A tyrosine flanked by two serines marks one edge of a site on glycine/sarcosine/betaine reductase complex component A, an archaeal protein. Beside that loop lies a stretch rich in small residues, bordered by acidic side chains. Our binder is a helical miniprotein of 64 residues. Every structure and binding outcome here is a computational prediction, and none has been measured.

The target: MKLGEKKIIIIGDRDGVHGEEIEDALKRMGYKPVFSCTECFVCTAAGSVDFPNQQKIKELAQTGRPEDFAVLLGVADSEGAEVHARTVTTGDPSYSGVLSGVELHLPVYHMFEPEVKNQVDKSVYDETIGVVEQSLNKKIVDDTIATVRRIREEGSAK

The starting binder: MEEIMARFELILENGFKNAPDIEKIREFYRRRLERLKRELRRYGYERYIPRFEEIFERIDRKYQ

Predicted starting complex, target first:
């Protein structure tokens, strides 16, 4: 997957990597994300992506094919990753927002995944995203990546 | 904190109202409530846990 070929949507998390920091890193690499947000802890903890963000993502998804997009996550654990990843693929698991029952099947990635991380210069990555990654137990990082990969594979069901 | 509780209530109200399987969404939110209680303890807001429990119980009863 090449970020330069995608309409990039960023979903950061207040207790993980903030959306504005991911956005800044990508802009420094010459990418231009089409949307960026940062989810608060009560939304993520309650199993929901914030309602205005769900609405914006739904509108953006209508501007292209699912494969035209890459959703990049900053959330710092597998429980939050599942919430965010499912919301943009198979539907809002909380049934609380406009993506309830809506299967967008947008390709979803985590910023910690090597195939995403390697598209950002090490010095740029290490200033912000890498700080959060290094603060986490390796098992937490690995489980978060694995959760997003699993859901991405399910969301690309043939 | 009042804004956060109001947001939690709105999330639950919508979820219980919209979900196709009431028992599955009940278990979903029960797990999420436990996660939220852990976060509240971590942030020093433990005294608000009964308020969030009350919100869950009230909405759960409404959609029995």
């Amino acid at each position: 997957m090449k970020l330069g070929e995608k309409k990039i949507i960023i979903i950061g998390d207040r207790d993980g990597v903030h959306g504005e920091e991911i956005e800044d890193a990508l802009k420094r690499m010459g990418y231009k994300p089409v949307f960026s947000c940062t989810e608060c802890f009560v939304c993520t903890a309650a199993g929901s992506v914030d309602f205005p963000n769900q609405q914006k993502i739904k509108e953006l998804a209508q501007t292209g094919r699912p494969e035209d997009f890459a959703v990049l996550l900053g959330v710092a654990d597998s429980e939050g990753a599942e919430v965010h990843a499912r919301t943009v693929t198979t539907g809002d698991p909380s049934y609380s927002g406009v993506l309830s029952g809506v299967e967008l099947h947008l390709p979803v990635y985590h910023m910690f995944e090597p195939e995403v991380k390697n598209q950002v210069d090490k010095s740029v990555y290490d200033e912000t995203i890498g700080v959060v990654e290094q603060s986490l137990n390796k098992k937490i990082v690995d489980d978060t990546i694995a959760t997003v990969r699993r859901i991405r594979e399910e969301g690309s069901a043939k | 904190m009042e804004e956060i509780m109001a947001r939690f209530e709105l999330i639950l109200e919508n979820g219980f109202k919209n979900a196709p399987d009431i028992e599955k969404i009940r278990e979903f939110y029960r797990r999420r409530l436990e996660r939220l209680k852990r976060e509240l303890r971590r942030y020093g807001y433990e005294r608000y846990i009964p308020r969030f429990e009350e919100i869950f119980e009230r909405i759960d009863r409404k959609y029995q």

The binder presents its first two helices to the site. Each variant is made from the baseline, the best design so far, and compared with it. Mutations are always in the binder.

## Positions 18 and 28

Do N to I at position 18 and F to S at position 28 strengthen or weaken the complex? They are predicted to weaken it, so the baseline stays.

In the baseline, N18 on the first helix hydrogen bonds to the backbone of target Y95, and F28 on the second rests against target G47, P93 and S94. Isoleucine's side chain cannot make that bond, and serine has far less surface than a ring. Either loss could matter, but the variant's placement is too uncertain to read contacts from.

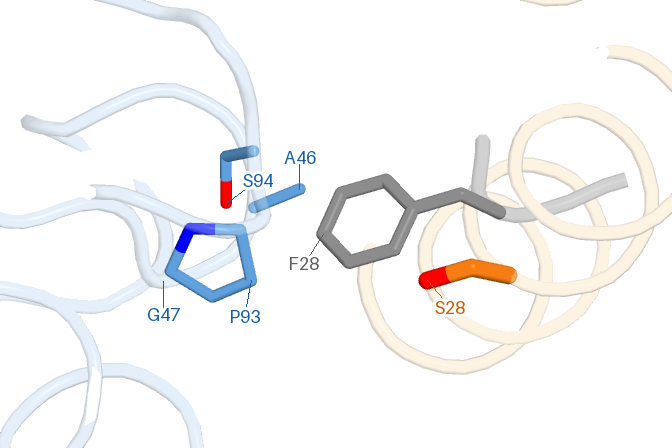
F to S at position 28 near target A46, G47, P93 and S94, with the old side chain gray, the new one orange and the target's residues blue. Here and below, any dashes link polar atoms that lie close in one sampled model; the discussion ignores those that don't recur across predictions.

## Positions 7 and 35

What do R to Q at position 7 and R to K at position 35 do to binding? They strengthen predicted binding, and both enter the baseline.

On the first helix, R7 lies against target C43, while Q7 only grazes target T44 and F51. On the second, K35 keeps arginine's salt bridge to target D77, loses the one to E79 and trades contact with A45 for F41. Binder F28 also reaches target V83. The shorter side chains may let the helices settle differently, though neither mutation can take the credit alone.

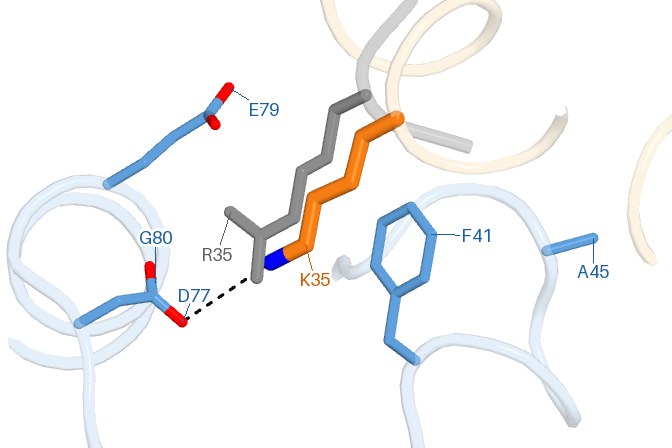
R to K at position 35, with target F41, A45, D77 and E79.

## Position 29

Is the variant with Y to H at position 29 better, worse or the same for binding? Better, by prediction, and H29 is carried forward.

Both rings touch target S94 and hydrogen bond to its backbone, so the direct contacts don't explain the gain. Nearby, binder I25 picks up target Y95, and binder K35 touches target E79. Perhaps the smaller ring keeps the bond while letting the second helix sit more comfortably.

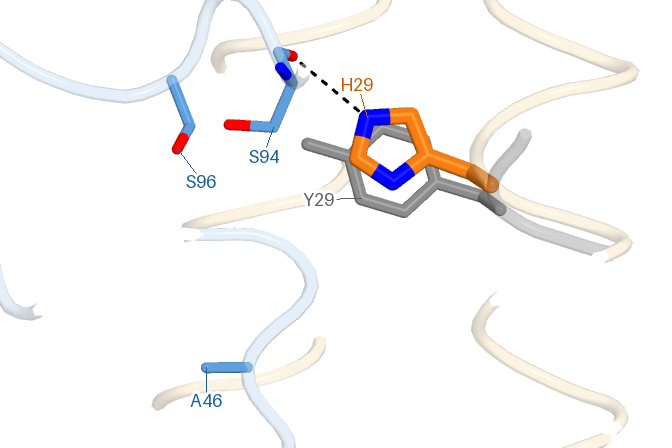
Y to H at position 29, with target A46, S94 and S96.

## Positions 7 and 43

Do Q to T at position 7 and Y to K at position 43 tighten or loosen the complex? Neither, in the model, and the baseline stands.

Glutamine now rests on target T44, and so does threonine. At the end of the second helix, K43 keeps tyrosine's contact with target V42 but drops its hydrogen bond to target D15, which suggests that bond is dispensable.

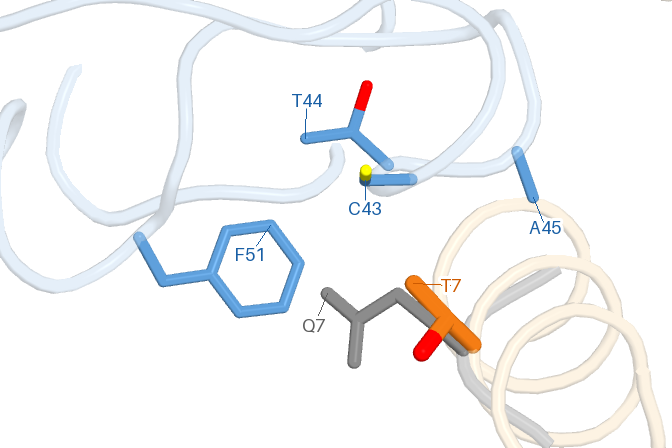
Q to T at position 7, with target C43, T44, A45 and F51.

## Positions 39 and 52

How do E to L at position 39 and F to L at position 52 affect binding? Predicted binding weakens, and neither is kept.

Binder E39 sits near the like charge of target D15, so removing it looks attractive. But L39 holds only target F41, where glutamate also reaches V42. On the third helix, L52 loses phenylalanine's faint touch on target A45. That ring might also support the binder's fold, so the cost could come from either position.

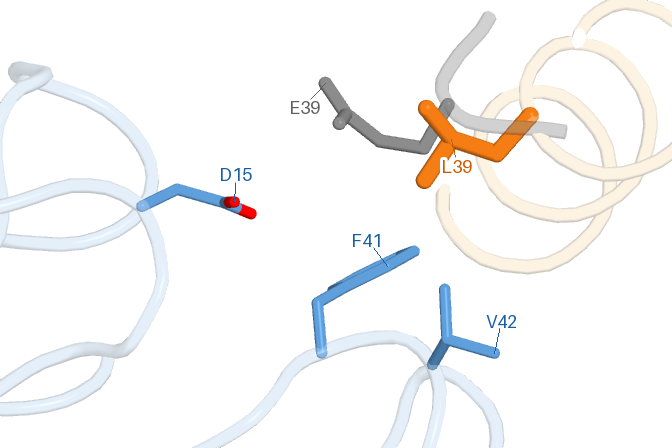
E to L at position 39, with target D15, F41 and V42.

## Positions 7 and 43 again

Is a variant with Q to T at position 7 and Y to R at position 43 better, worse or the same? It is predicted to bind about the same, and is set aside.

T7 again preserves the contact with target T44. R43 stays against target V42 and replaces the hydrogen bond to target D15 with a salt bridge. The charges match, but exposed ion pairs compete with water and often add little.

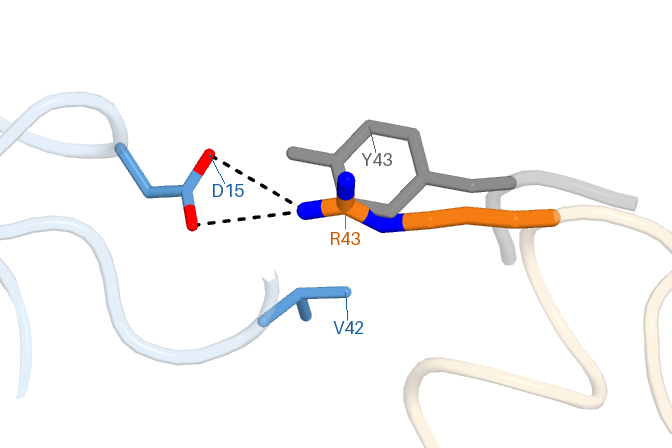
Y to R at position 43, with target D15 and V42.

## Positions 25 and 28

Do I to V at position 25 and F to A at position 28 strengthen or weaken the complex? They weaken the modelled complex greatly, and both are dropped.

On the second helix, V25 keeps target Y95 but loses S94. A28 gives up the ring's contacts with target V83, P93 and S94, barely reaching E79. Binder H29 also loses its bond to the target's S94 backbone. Shrinking both side chains probably leaves this loop poorly covered.

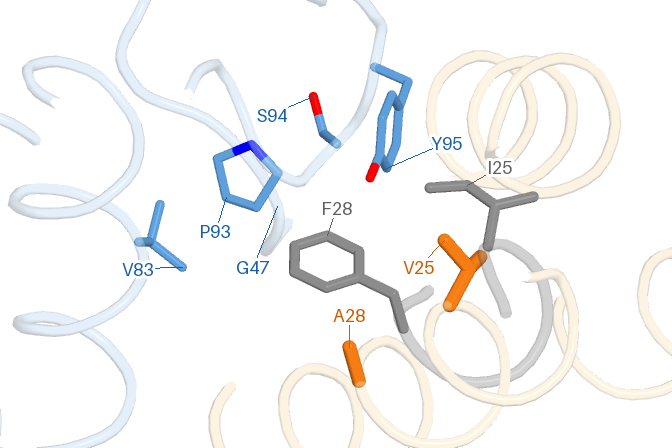
F to A at position 28 and I to V at position 25, with target G47, V83, P93, S94 and Y95.

## Positions 8 and 28

What does F to Y at both position 8 and position 28 do to binding? The prediction improves, and both tyrosines join the baseline.

On the first helix, the ring at 8 shifts from target A45 to A46. Y28 keeps target P93 and S94, trades V83 for G47, and hydrogen bonds to the G47 backbone. Glycine leaves its backbone accessible, which suits a hydroxyl at the tip of a ring. That is a plausible source of the gain, though Y8 comes with it and binder K35 regains a salt bridge to target E79.

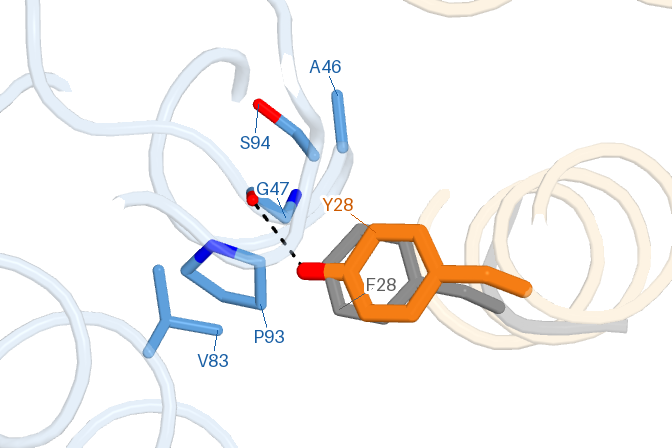
F to Y at position 28, with target G47, V83, P93 and S94.

## Positions 18 and 19

With N to F at position 18 and A to V at position 19, is binding better, worse or the same? Far worse, the model predicts, so the baseline holds.

F18 loses asparagine's hydrogen bond to the backbone of target Y95 and hardly touches that residue. V19, in the binder's loop, contacts Y95 just as alanine does. Both nonpolar replacements at 18 appear in losing variants, hinting that the bond matters, though each has a companion mutation.

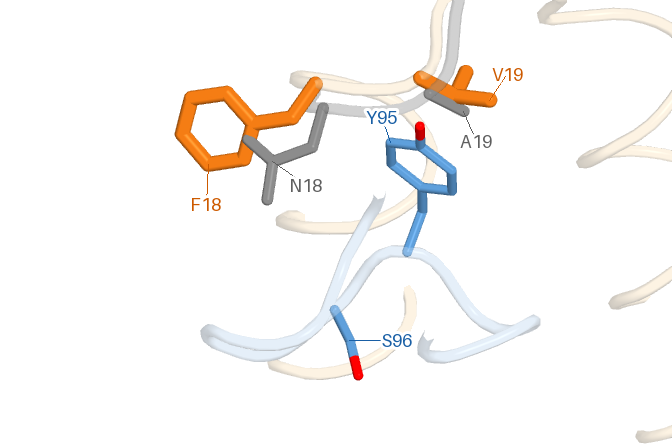
N to F at position 18 and A to V at position 19, with target Y95 and S96.

## Positions 36 and 43

Do L to R at position 36 and Y to N at position 43 strengthen or weaken the complex? The prediction barely moves, and neither is adopted.

L36, on the second helix, lies against target V42 and A45. Arginine keeps A45 and hydrogen bonds to the backbone of target F41, T44 and A45. Meanwhile N43 gives up tyrosine's hold on target D15 and F41. Gains and losses may cancel, or the new bonds may only repay the cost of taking arginine out of water.

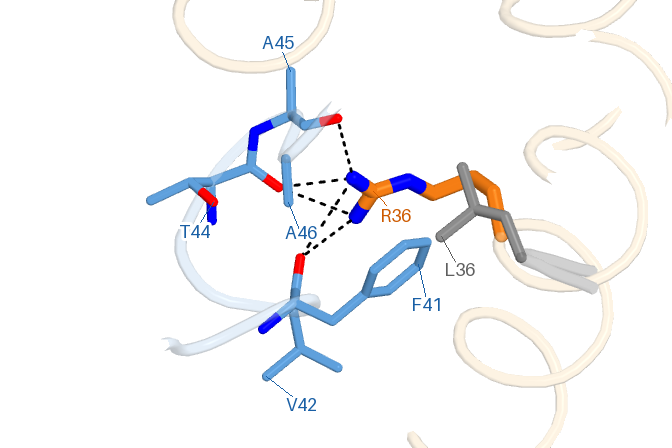
L to R at position 36, with target F41, V42, T44 and A45.

## Positions 15 and 35

What do G to S at position 15 and K to R at position 35 do to binding? They lower predicted affinity and are discarded.

R35 makes the same salt bridges as lysine, to target D77 and E79. On the first helix, G15 skims the target's S94 to S96, while serine hydrogen bonds to the S94 backbone. But binder H29 loses its own bond there, and binder I25 loses target Y95. Serine may be crowding a tight spot, although arginine could share the blame.

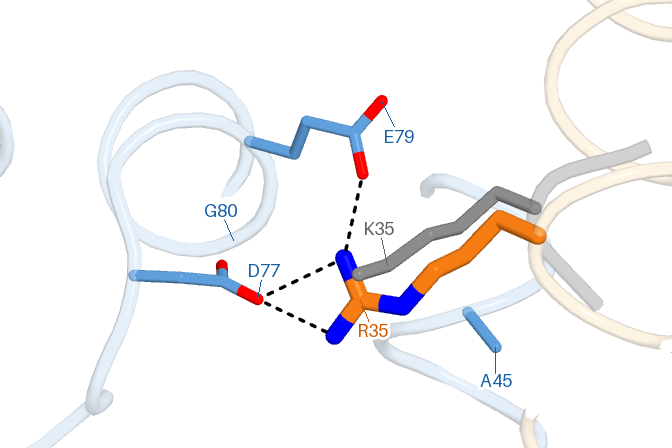
K to R at position 35, with target A45, D77 and E79.

## Position 8

Is Y to W at position 8 better, worse or the same for binding? It is computed to be worse, so Y8 stays.

Both rings rest on target A46, and the larger one finds no new partner. Farther off, binder R42 loses a salt bridge to target D15. The contacts offer no clear explanation, but tryptophan may be too bulky here.

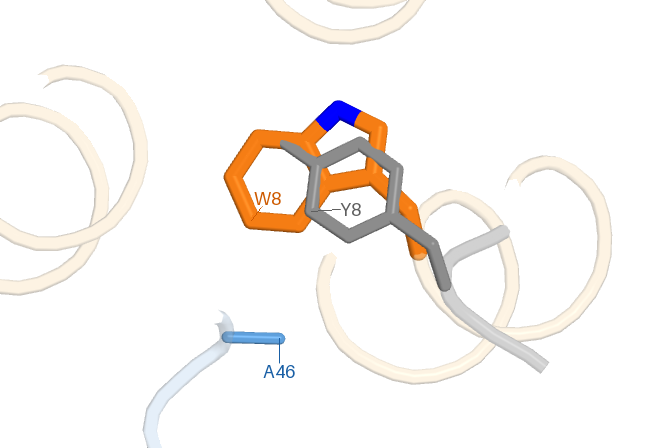
Y to W at position 8, with target A46.

## Positions 32 and 43

Do R to Y at position 32 and Y to R at position 43 strengthen or weaken the complex? They strengthen it in the model, and both are carried forward.

Midway along the second helix, R32 hydrogen bonds to the backbone of target T44 and A45. Y32 gives that up but keeps target A46 and G47, extends to E79 and V83, and bonds to the E79 backbone. R43 forms a salt bridge with target D15 as binder R42 loses one, and binder R31 pairs with target E82. Since R43 brought no gain earlier, the ring's wider coverage is the likelier cause, though it isn't tested alone.

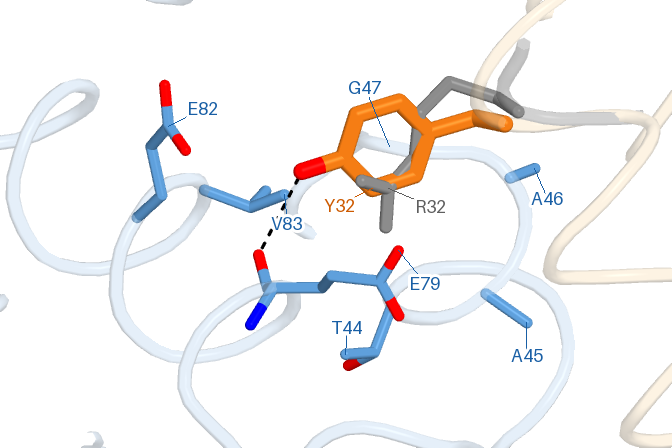
R to Y at position 32, with target A46, G47, E79 and V83.

## Positions 35 and 43

What do K to V at position 35 and R to W at position 43 do to binding? Predicted binding holds steady, and the baseline is unchanged.

V35 still touches target A45 and E79, and W43 lies against target D15 and F41. The salt bridges from both positions vanish, which suggests that nonpolar contact can stand in for charge pairing here.

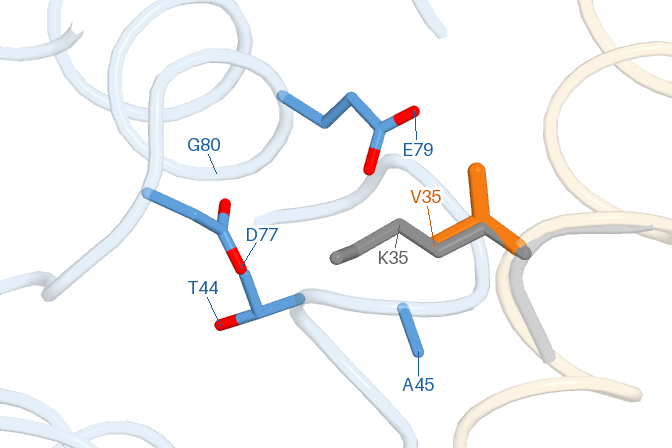
K to V at position 35, with target A45, D77 and E79.

## Position 32

Does Y to W at position 32 leave binding better, worse or the same? About the same, by prediction, so Y32 remains.

Tryptophan covers the same target residues and adds A45, but lacks the hydrogen bond to the E79 backbone. Aromatic coverage may matter more here than that particular bond.

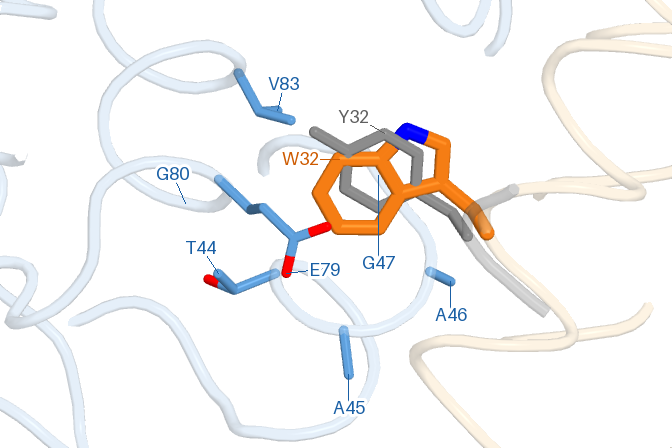
Y to W at position 32, with target A45, A46, G47, E79 and V83.

## Positions 38 and 39

Do R to Q at position 38 and E to V at position 39 strengthen or weaken the complex? They are expected to do neither, and are not kept.

Q38 loses the salt bridge to target E79 and finds no lasting contact. V39 keeps target F41 and A45 while removing a negative charge near target D15 and D77. A lost attraction may offset a relieved repulsion, or both may be minor.

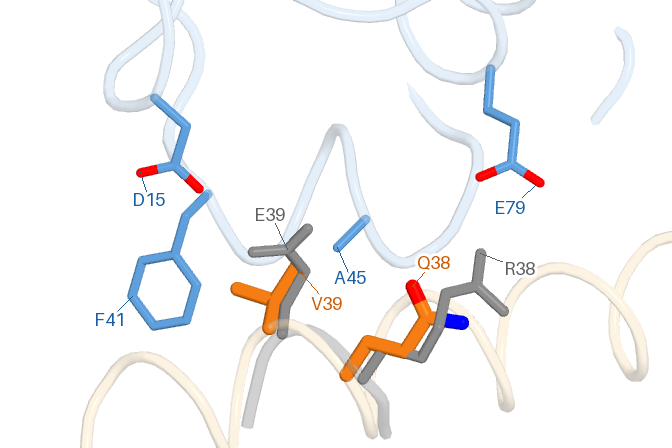
E to V at position 39 and R to Q at position 38, with target D15, F41, A45 and E79.

## Positions 11 and 20

What do I to F at position 11 and P to I at position 20 do to binding? Predicted binding falls sharply, and the baseline stays.

On the first helix, I11 nestles against target S48, F51 and S96. Phenylalanine keeps S96, adding a backbone hydrogen bond, but leaves the other two for A46, G47 and S94. I20 still touches target Y95, while binder A19 loses it and binder I25 loses target S94. The ring may fit badly, or the binder's loop may need proline's rigidity.

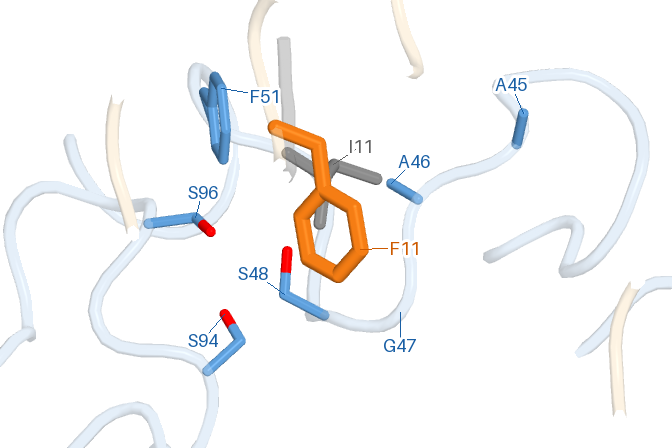
I to F at position 11, with target A46, G47, S48, F51, S94 and S96.

## What this target wants

The best design carries Q7, Y8, Y28, H29, Y32, K35 and R43. It is predicted to bind far better than the start, with a confidently modelled interface.

Its sequence: MEEIMAQYELILENGFKNAPDIEKIREYHRRYLEKLKRELRRRGYERYIPRFEEIFERIDRKYQ

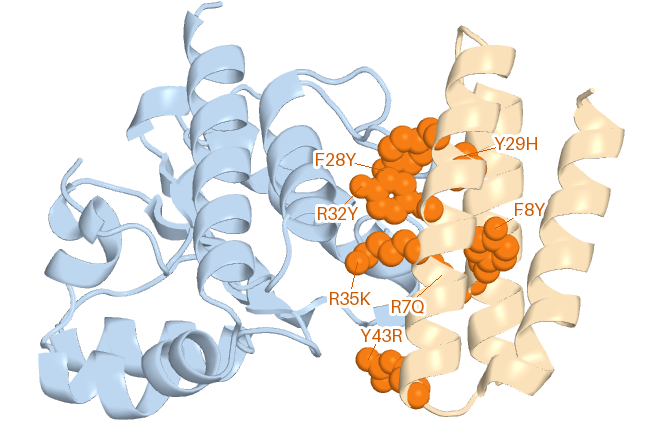
The whole final complex, with the target pale blue, the binder pale orange and the side chains that differ from the start as orange spheres.

The predictions favor aromatic rings over the target's small residues: tyrosine at binder position 28, across target G47, P93 and S94, and tyrosine or tryptophan at 32, reaching from target A46 to V83. At 8 they prefer tyrosine to tryptophan.

They also favor a close fit around the target's Y95 loop. Binder N14, N18 and H29 hydrogen bond to its backbone, with I11, A19, P20 and I25 packed alongside and G15 leaving room. Most of the evidence comes from paired mutations, but variants that shrink 25 and 28, make 18 nonpolar, or enlarge 11, 15 or 19 all fare worse, so those changes look best avoided.

The acidic border is more forgiving. The best design meets it with R31, K35, R38 and R43, yet uncharged residues are tolerated at 35, 38 and 43. Shape and backbone hydrogen bonds appear to matter more to predicted binding than extra salt bridges.